Changing a Minibinder Against a DUF1902 Protein

Our target is a DUF1902 domain-containing protein from Puia, with this sequence: MKAHVNRQFIREIEKAFSTIYPYLRIEFPKDGIRWMTVEEEGIDSERWLRQAQDLLKSEVHLSDDMTVGELEARLQELLAVPVAIFRRSGKSWLETKMTRDWTLKQQNDHGRELANGIK

We start from this 94-residue minibinder: MREVIEELDRRVEELIEEHRDNEALASGFRQYRLLRRQARRHGDLDPAFLDDLLTFLINVVREELEESGGRDEELRRILREVRRIRRELREAAA

The site takes in the target's N-terminal stretch around His4, the segment from Arg34 to Val38, and a helical surface where Phe9, Trp48, Leu55 and Leu78 sit among charged residues such as Arg47, Asp54 and Glu59. The binder meets it with its second and third helices. All structures and binding effects here are computed, not measured, and may be mistaken. We compare each mutant with the best design so far, which we call the template.

The mutant with Q31H, L34Y and L53N shows far poorer predicted binding. In the template's second helix, Gln31 hydrogen-bonds to the backbone of target Asn6, and Leu34 rests against target Phe9, Leu55, Glu59 and Leu78. Leu53, in the third helix, grazes target Trp48. The mutant finds no reliable pose, and we cannot separate the three changes.

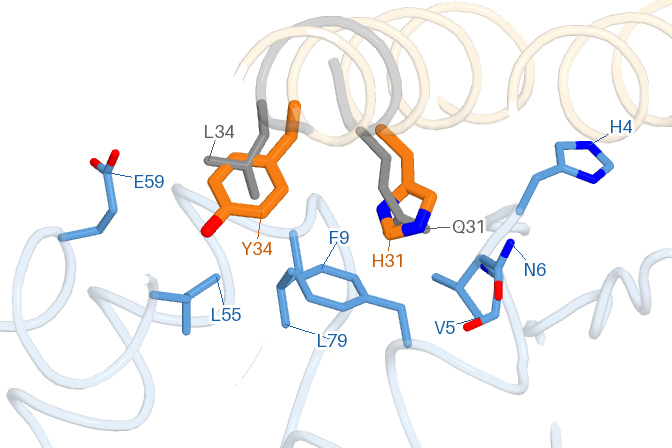
L34Y and Q31H near target Asn6, Phe9, Leu55 and Glu59, with old side chains gray, new ones orange and target residues blue. In every panel, a dashed line is a polar contact in that particular model; the text counts only contacts that most of the models share.

For P47A, the predicted affinity declines. Neither proline nor alanine keeps a steady hold on the target, although binder Asp52 loses its hydrogen bond to target Trp48. Proline's rigidity may help set up the start of the third helix, but that is an inference.

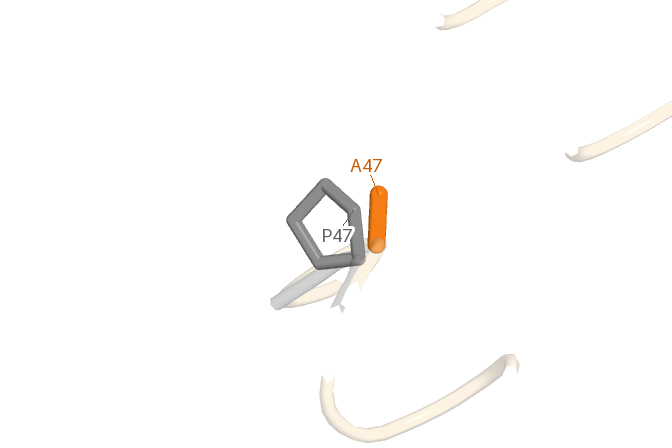
P47A, with no target residue close enough to draw.

With L35M, we likely have a far poorer binder than the template. Leu35 lies against the rings of target Phe9 and Trp48, and with methionine no convincing complex forms. Both side chains are hydrophobic, so this spot may need leucine's branched, less flexible shape.

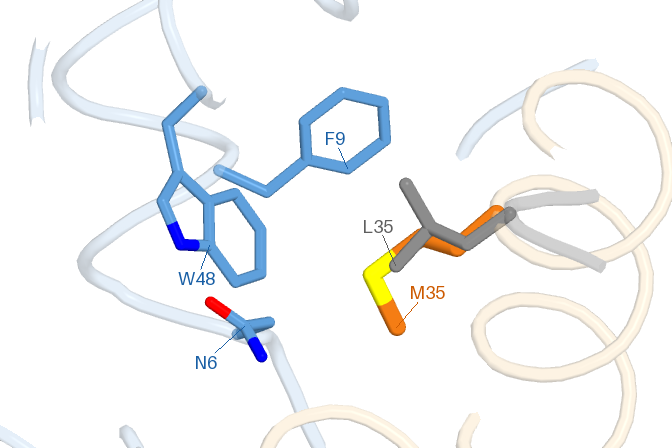
L35M beside target Asn6, Phe9 and Trp48.

The V60E mutant has much lower predicted affinity than the template. Val60, in the third helix, touches target His4, whereas the glutamate mutant has no dependable pose. Covering a charged group in place of a small nonpolar one is probably costly.

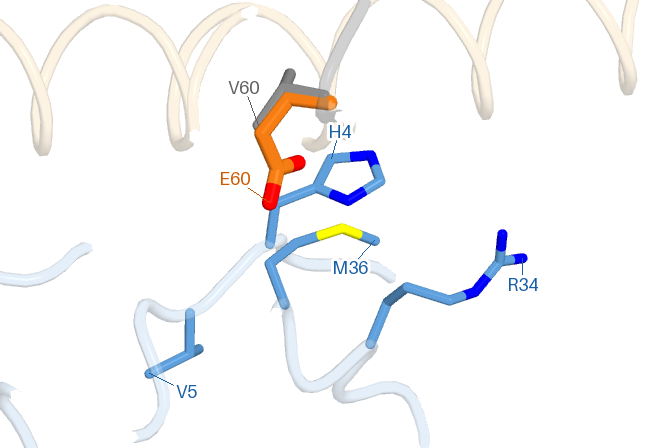
V60E laid onto the template's pose, with target His4, Val5, Arg34 and Met36.

L34S is expected to weaken binding greatly. Leucine's contacts with target Phe9, Leu55, Glu59 and Leu78 give way to an uncertain pose. Serine is small and polar, and presumably leaves this largely hydrophobic patch poorly covered.

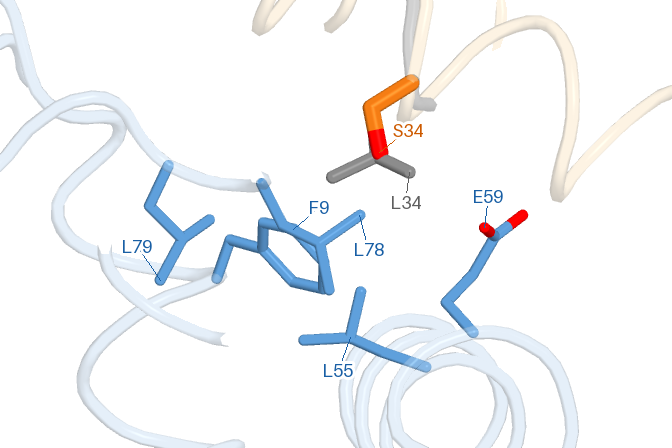
L34S laid onto the template's pose, with target Phe9, Leu55, Glu59 and Leu78.

The Q38L mutant shows better predicted binding. Gln38, in the second helix, hydrogen-bonds to target Gln51 and touches Leu55. Leucine gives up that bonding, stays against Leu55 and reaches Phe9 and Asp54. Extending the hydrophobic contact seems worth more here than the hydrogen bonds. We carry Q38L into the template.

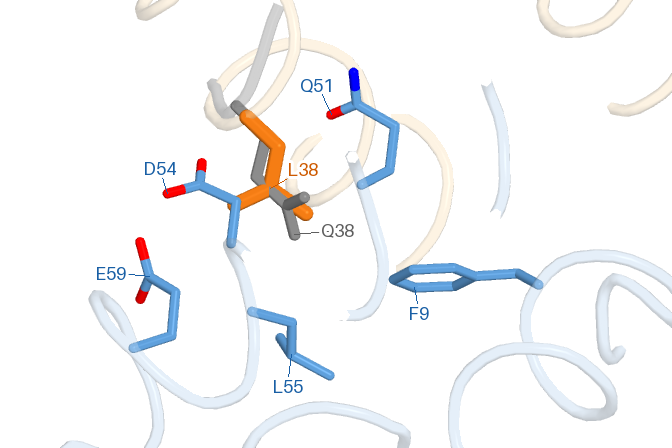
Q38L among target Phe9, Gln51, Asp54 and Leu55.

For G28A, the predicted affinity falls. Both residues only brush target His4. Elsewhere, binder Glu23 leaves target Met1 and binder Glu63 leaves His4, while other contacts appear. The added methyl may nudge the second helix, though the contacts give no clear explanation.

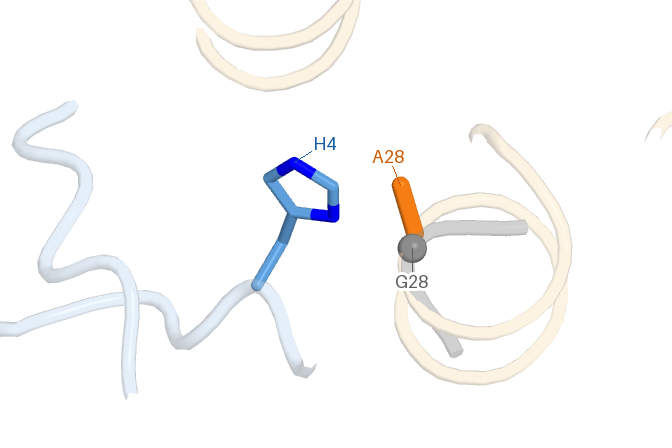
G28A next to target His4.

E23M, L34N and R62V together likely make a much poorer binder. In the template, Glu23 touches target Met1, Leu34 covers target Leu55 and Leu78, and Arg62 skims target Glu39. The mutant has no settled pose. A polar residue at 34 recalls the serine result, but the other changes could contribute.

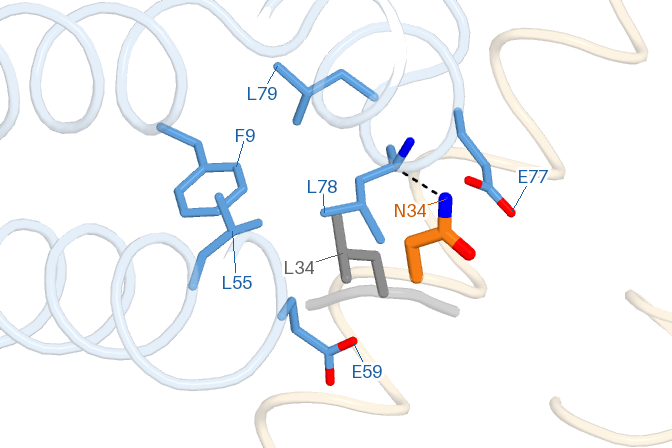
L34N with target Phe9, Leu55, Glu59 and Leu78.

With A48E, F49D and E67Q, predicted affinity is far lower than the template's. Binder Glu48 and Asp49 both form salt bridges with target Arg47. However, we lose the ring of Phe49, which lies against target Arg47, Trp48 and Gln51, and Gln67 cannot keep glutamate's salt bridge to target Arg34. The new charge pairs apparently do not cover these losses.

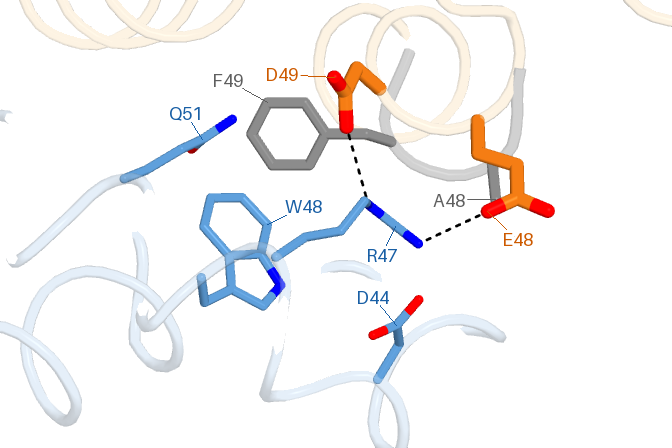
F49D and A48E near target Arg47, Trp48 and Gln51.

L35T with L38D is expected to weaken binding sharply. Between them, these leucines cover target Phe9, Trp48 and Leu55, and without them no credible pose emerges. Both replacements are smaller and more polar, and Asp38 would bring negative charge near target Asp54. Either could be responsible.

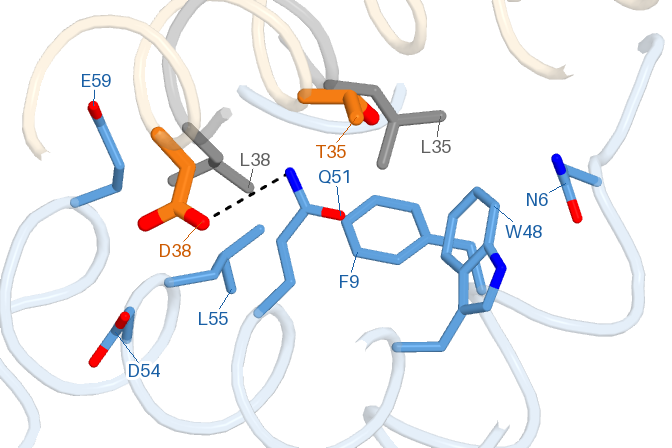
L38D and L35T facing target Phe9, Trp48, Asp54 and Leu55.

The mutant with A26R and D51S shows stronger predicted binding. Binder Asp51 sits close to target Glu40, and serine removes that pairing of like charges. Position 26 makes no steady contact before or after, while binder Arg30 gains a hydrogen bond to the backbone of target Glu77. Relief of repulsion is plausible, although neither change is tested alone. Both join the template.

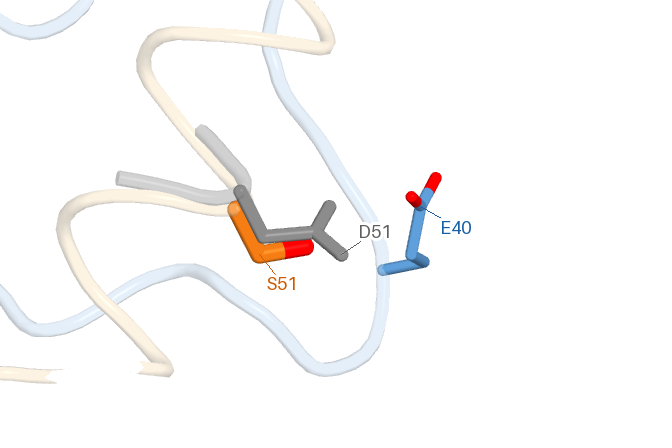
D51S near target Glu40.

For L34V, the predicted affinity improves. Valine keeps leucine's contacts with target Phe9, Leu55 and Glu59 and lets go of Leu78. Further along the helix, binder Glu23, Ala24 and Ser27 gain contacts with target Ala3, His4 and Ala80, respectively. Unlike serine, valine is hydrophobic, and its compactness may let the helix settle better. This becomes our template.

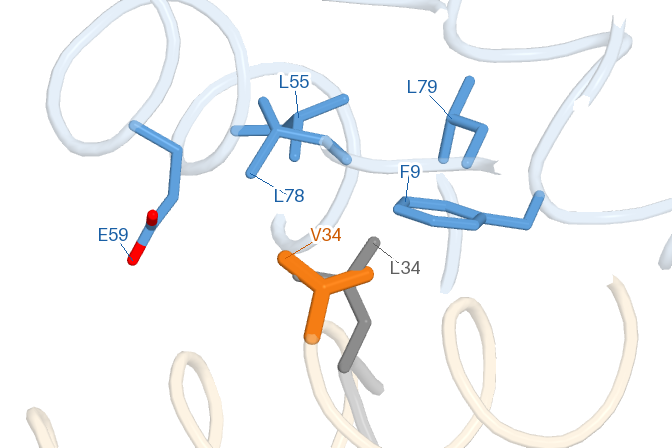
L34V with target Phe9, Leu55, Glu59 and Leu78.

E63D is likely on par with the template for binding. In the third helix, the shorter aspartate loses touch with target His4 but keeps the Met36 contact and the salt bridge to Arg34. Either acid seems to serve, and the template stays as it is.

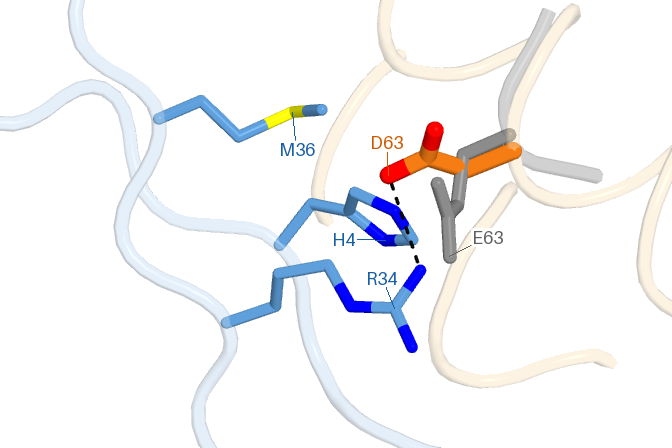
E63D beside target His4, Arg34 and Met36.

The mutant with A24E, A48E and N59G has lower predicted affinity than the template. Binder Glu24 touches target Lys2 and hydrogen-bonds to His4 through the backbone, and binder Glu48 pairs with target Arg47. But Gly59 nearly loses asparagine's contact with target Met36, and binder Asp52 comes close to the like charge of target Glu39. Glycine may also loosen the third helix, though we cannot assign the blame.

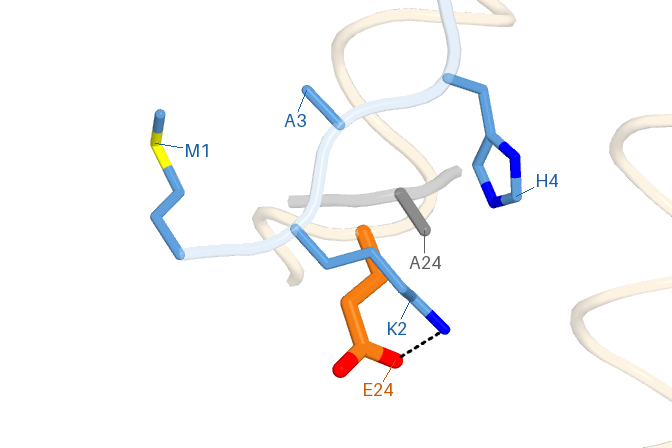
A24E along target Met1, Lys2, Ala3 and His4.

A24E, E63D and S68A together are expected to weaken binding. Binder Glu24 engages target Lys2 and His4, and binder Asp63 hydrogen-bonds to His4 while holding Arg34. Position 68 has no steady contact in either form. Meanwhile, binder Gln31 loses its hydrogen bond to the backbone of target Leu79, as it does in the previous mutant, which may offset the local gains.

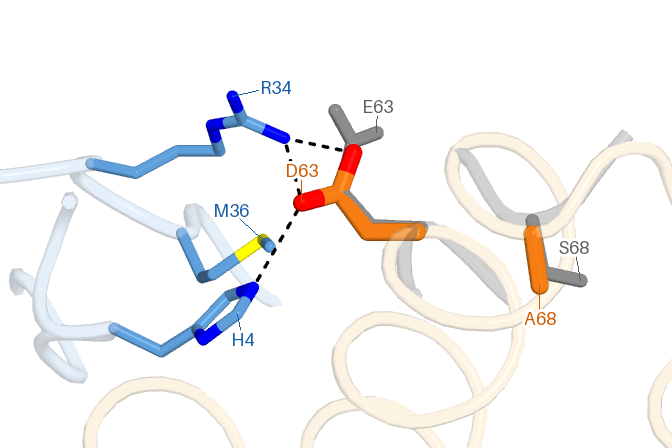
E63D and S68A, with target His4, Arg34 and Met36.

The mutant with A48E and E63D shows essentially unchanged predicted binding. Where Ala48 just grazes target Arg47, glutamate makes a salt bridge, and Asp63 holds target His4, Arg34 and Met36. Since E63D alone is neutral, the extra bridge seems to add little, perhaps because water competes for these charges. We keep the template.

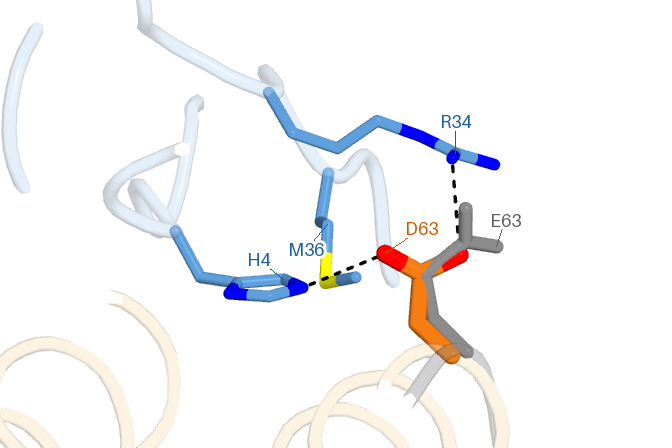
E63D against target His4, Arg34 and Met36.

For A24E, H42R and E63D together, the predicted affinity rises. At the end of the second helix, His42 hydrogen-bonds to target Asp54; arginine makes a salt bridge instead and also lies against target Arg50. Binder Glu24 only skims target Met1 and His4, and Asp63 adds a hydrogen bond to His4. H42R is a tempting explanation, since the other two changes fare worse alongside S68A, but no mutant isolates it. All three enter the template.

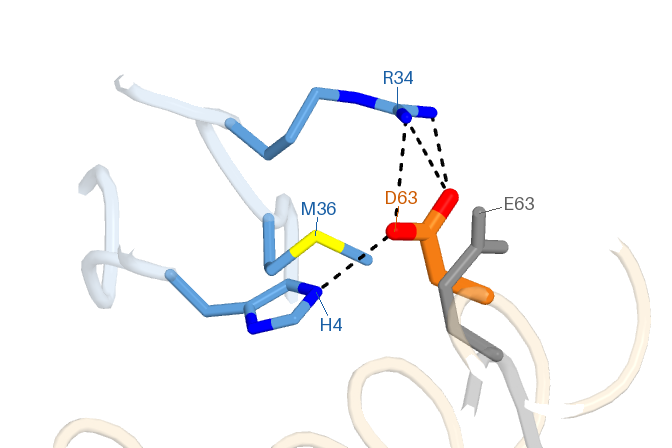
E63D with its target neighbors His4, Arg34 and Met36.

R37L, F56Q and E64D likely give us a far poorer binder. Leu37 cannot keep arginine's salt bridge to target Glu59. Phe56 covers target Val5, Asn6 and Met36, whereas glutamine hydrogen-bonds to Asn6 and touches Val38. Asp64 keeps the hydrogen bond to target His4 and gains a bridge to Arg34. Losing the ring and the Glu59 pairing plausibly outweighs these new contacts.

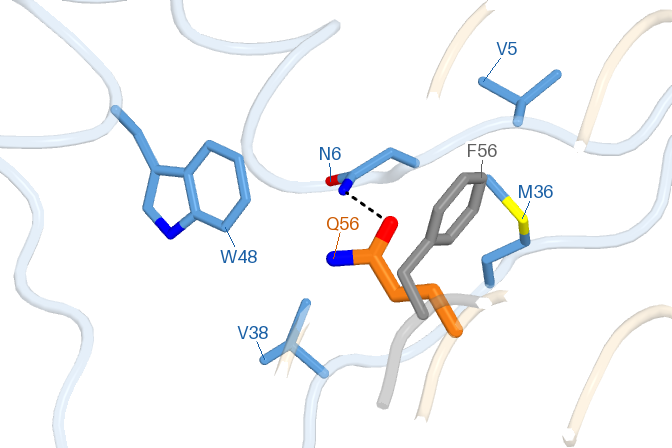
F56Q among target Val5, Asn6, Met36 and Val38.

With V34A and D63N, predicted affinity is much lower than the template's. Val34 touches target Phe9 and Glu59, and Asp63 holds target His4, Met36 and Arg34. The mutant has no trustworthy pose. Alanine offers less hydrophobic surface and asparagine removes the charge facing Arg34, so either change could matter.

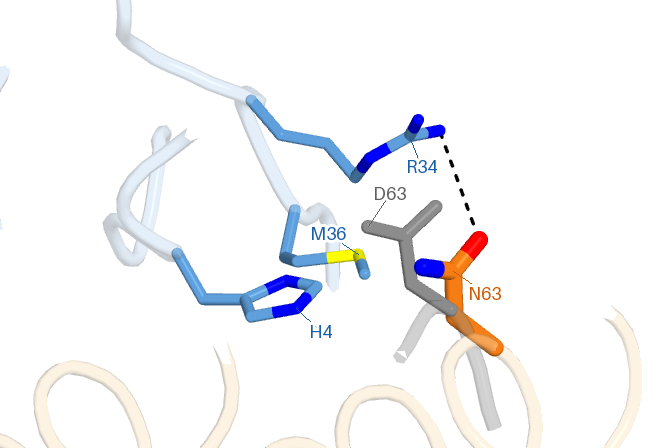
D63N near target His4, Arg34 and Met36.

The best design overall carries A24E, A26R, L34V, Q38L, H42R, D51S and E63D. It is predicted to bind far better than the start, with a confidently modelled interface, and this is its sequence: MREVIEELDRRVEELIEEHRDNEELRSGFRQYRVLRRLARRRGDLDPAFLSDLLTFLINVVRDELEESGGRDEELRRILREVRRIRRELREAAA

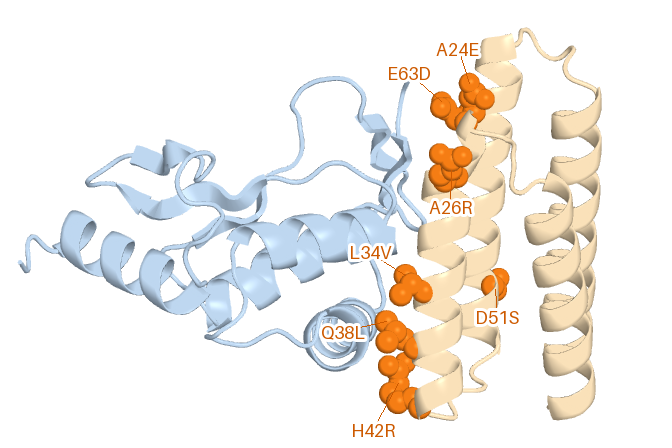
The whole final complex, with the target pale blue, the binder pale orange and the side chains that differ from the start as orange spheres.

So what does this target want? The predictions favor branched hydrophobic side chains on the binder's second helix, facing target Phe9, Trp48 and Leu55: valine at 34, and leucine at 35 and 38. Nearby, binder Gln31 hydrogen-bonds to the target's backbone. On the third helix, they favor valine at 60 against target His4. They also appear to favor phenylalanine at 49 against target Trp48 and at 56 against target Val5 and Met36, though those rings are only replaced alongside other changes.

Around this core, the favored design matches the target's charges. Binder arginines at 37, 41 and 42 meet target Glu59 and Asp54, acids at 63 and 67 meet target Arg34, and a neutral residue at 51 avoids repelling target Glu40. Either aspartate or glutamate serves at 63.

The predictions argue against serine at 34, methionine at 35, glutamate at 60, and alanine in place of Gly28 or Pro47. More tentatively, they warn against making the core more polar, even when that buys a new salt bridge or hydrogen bond.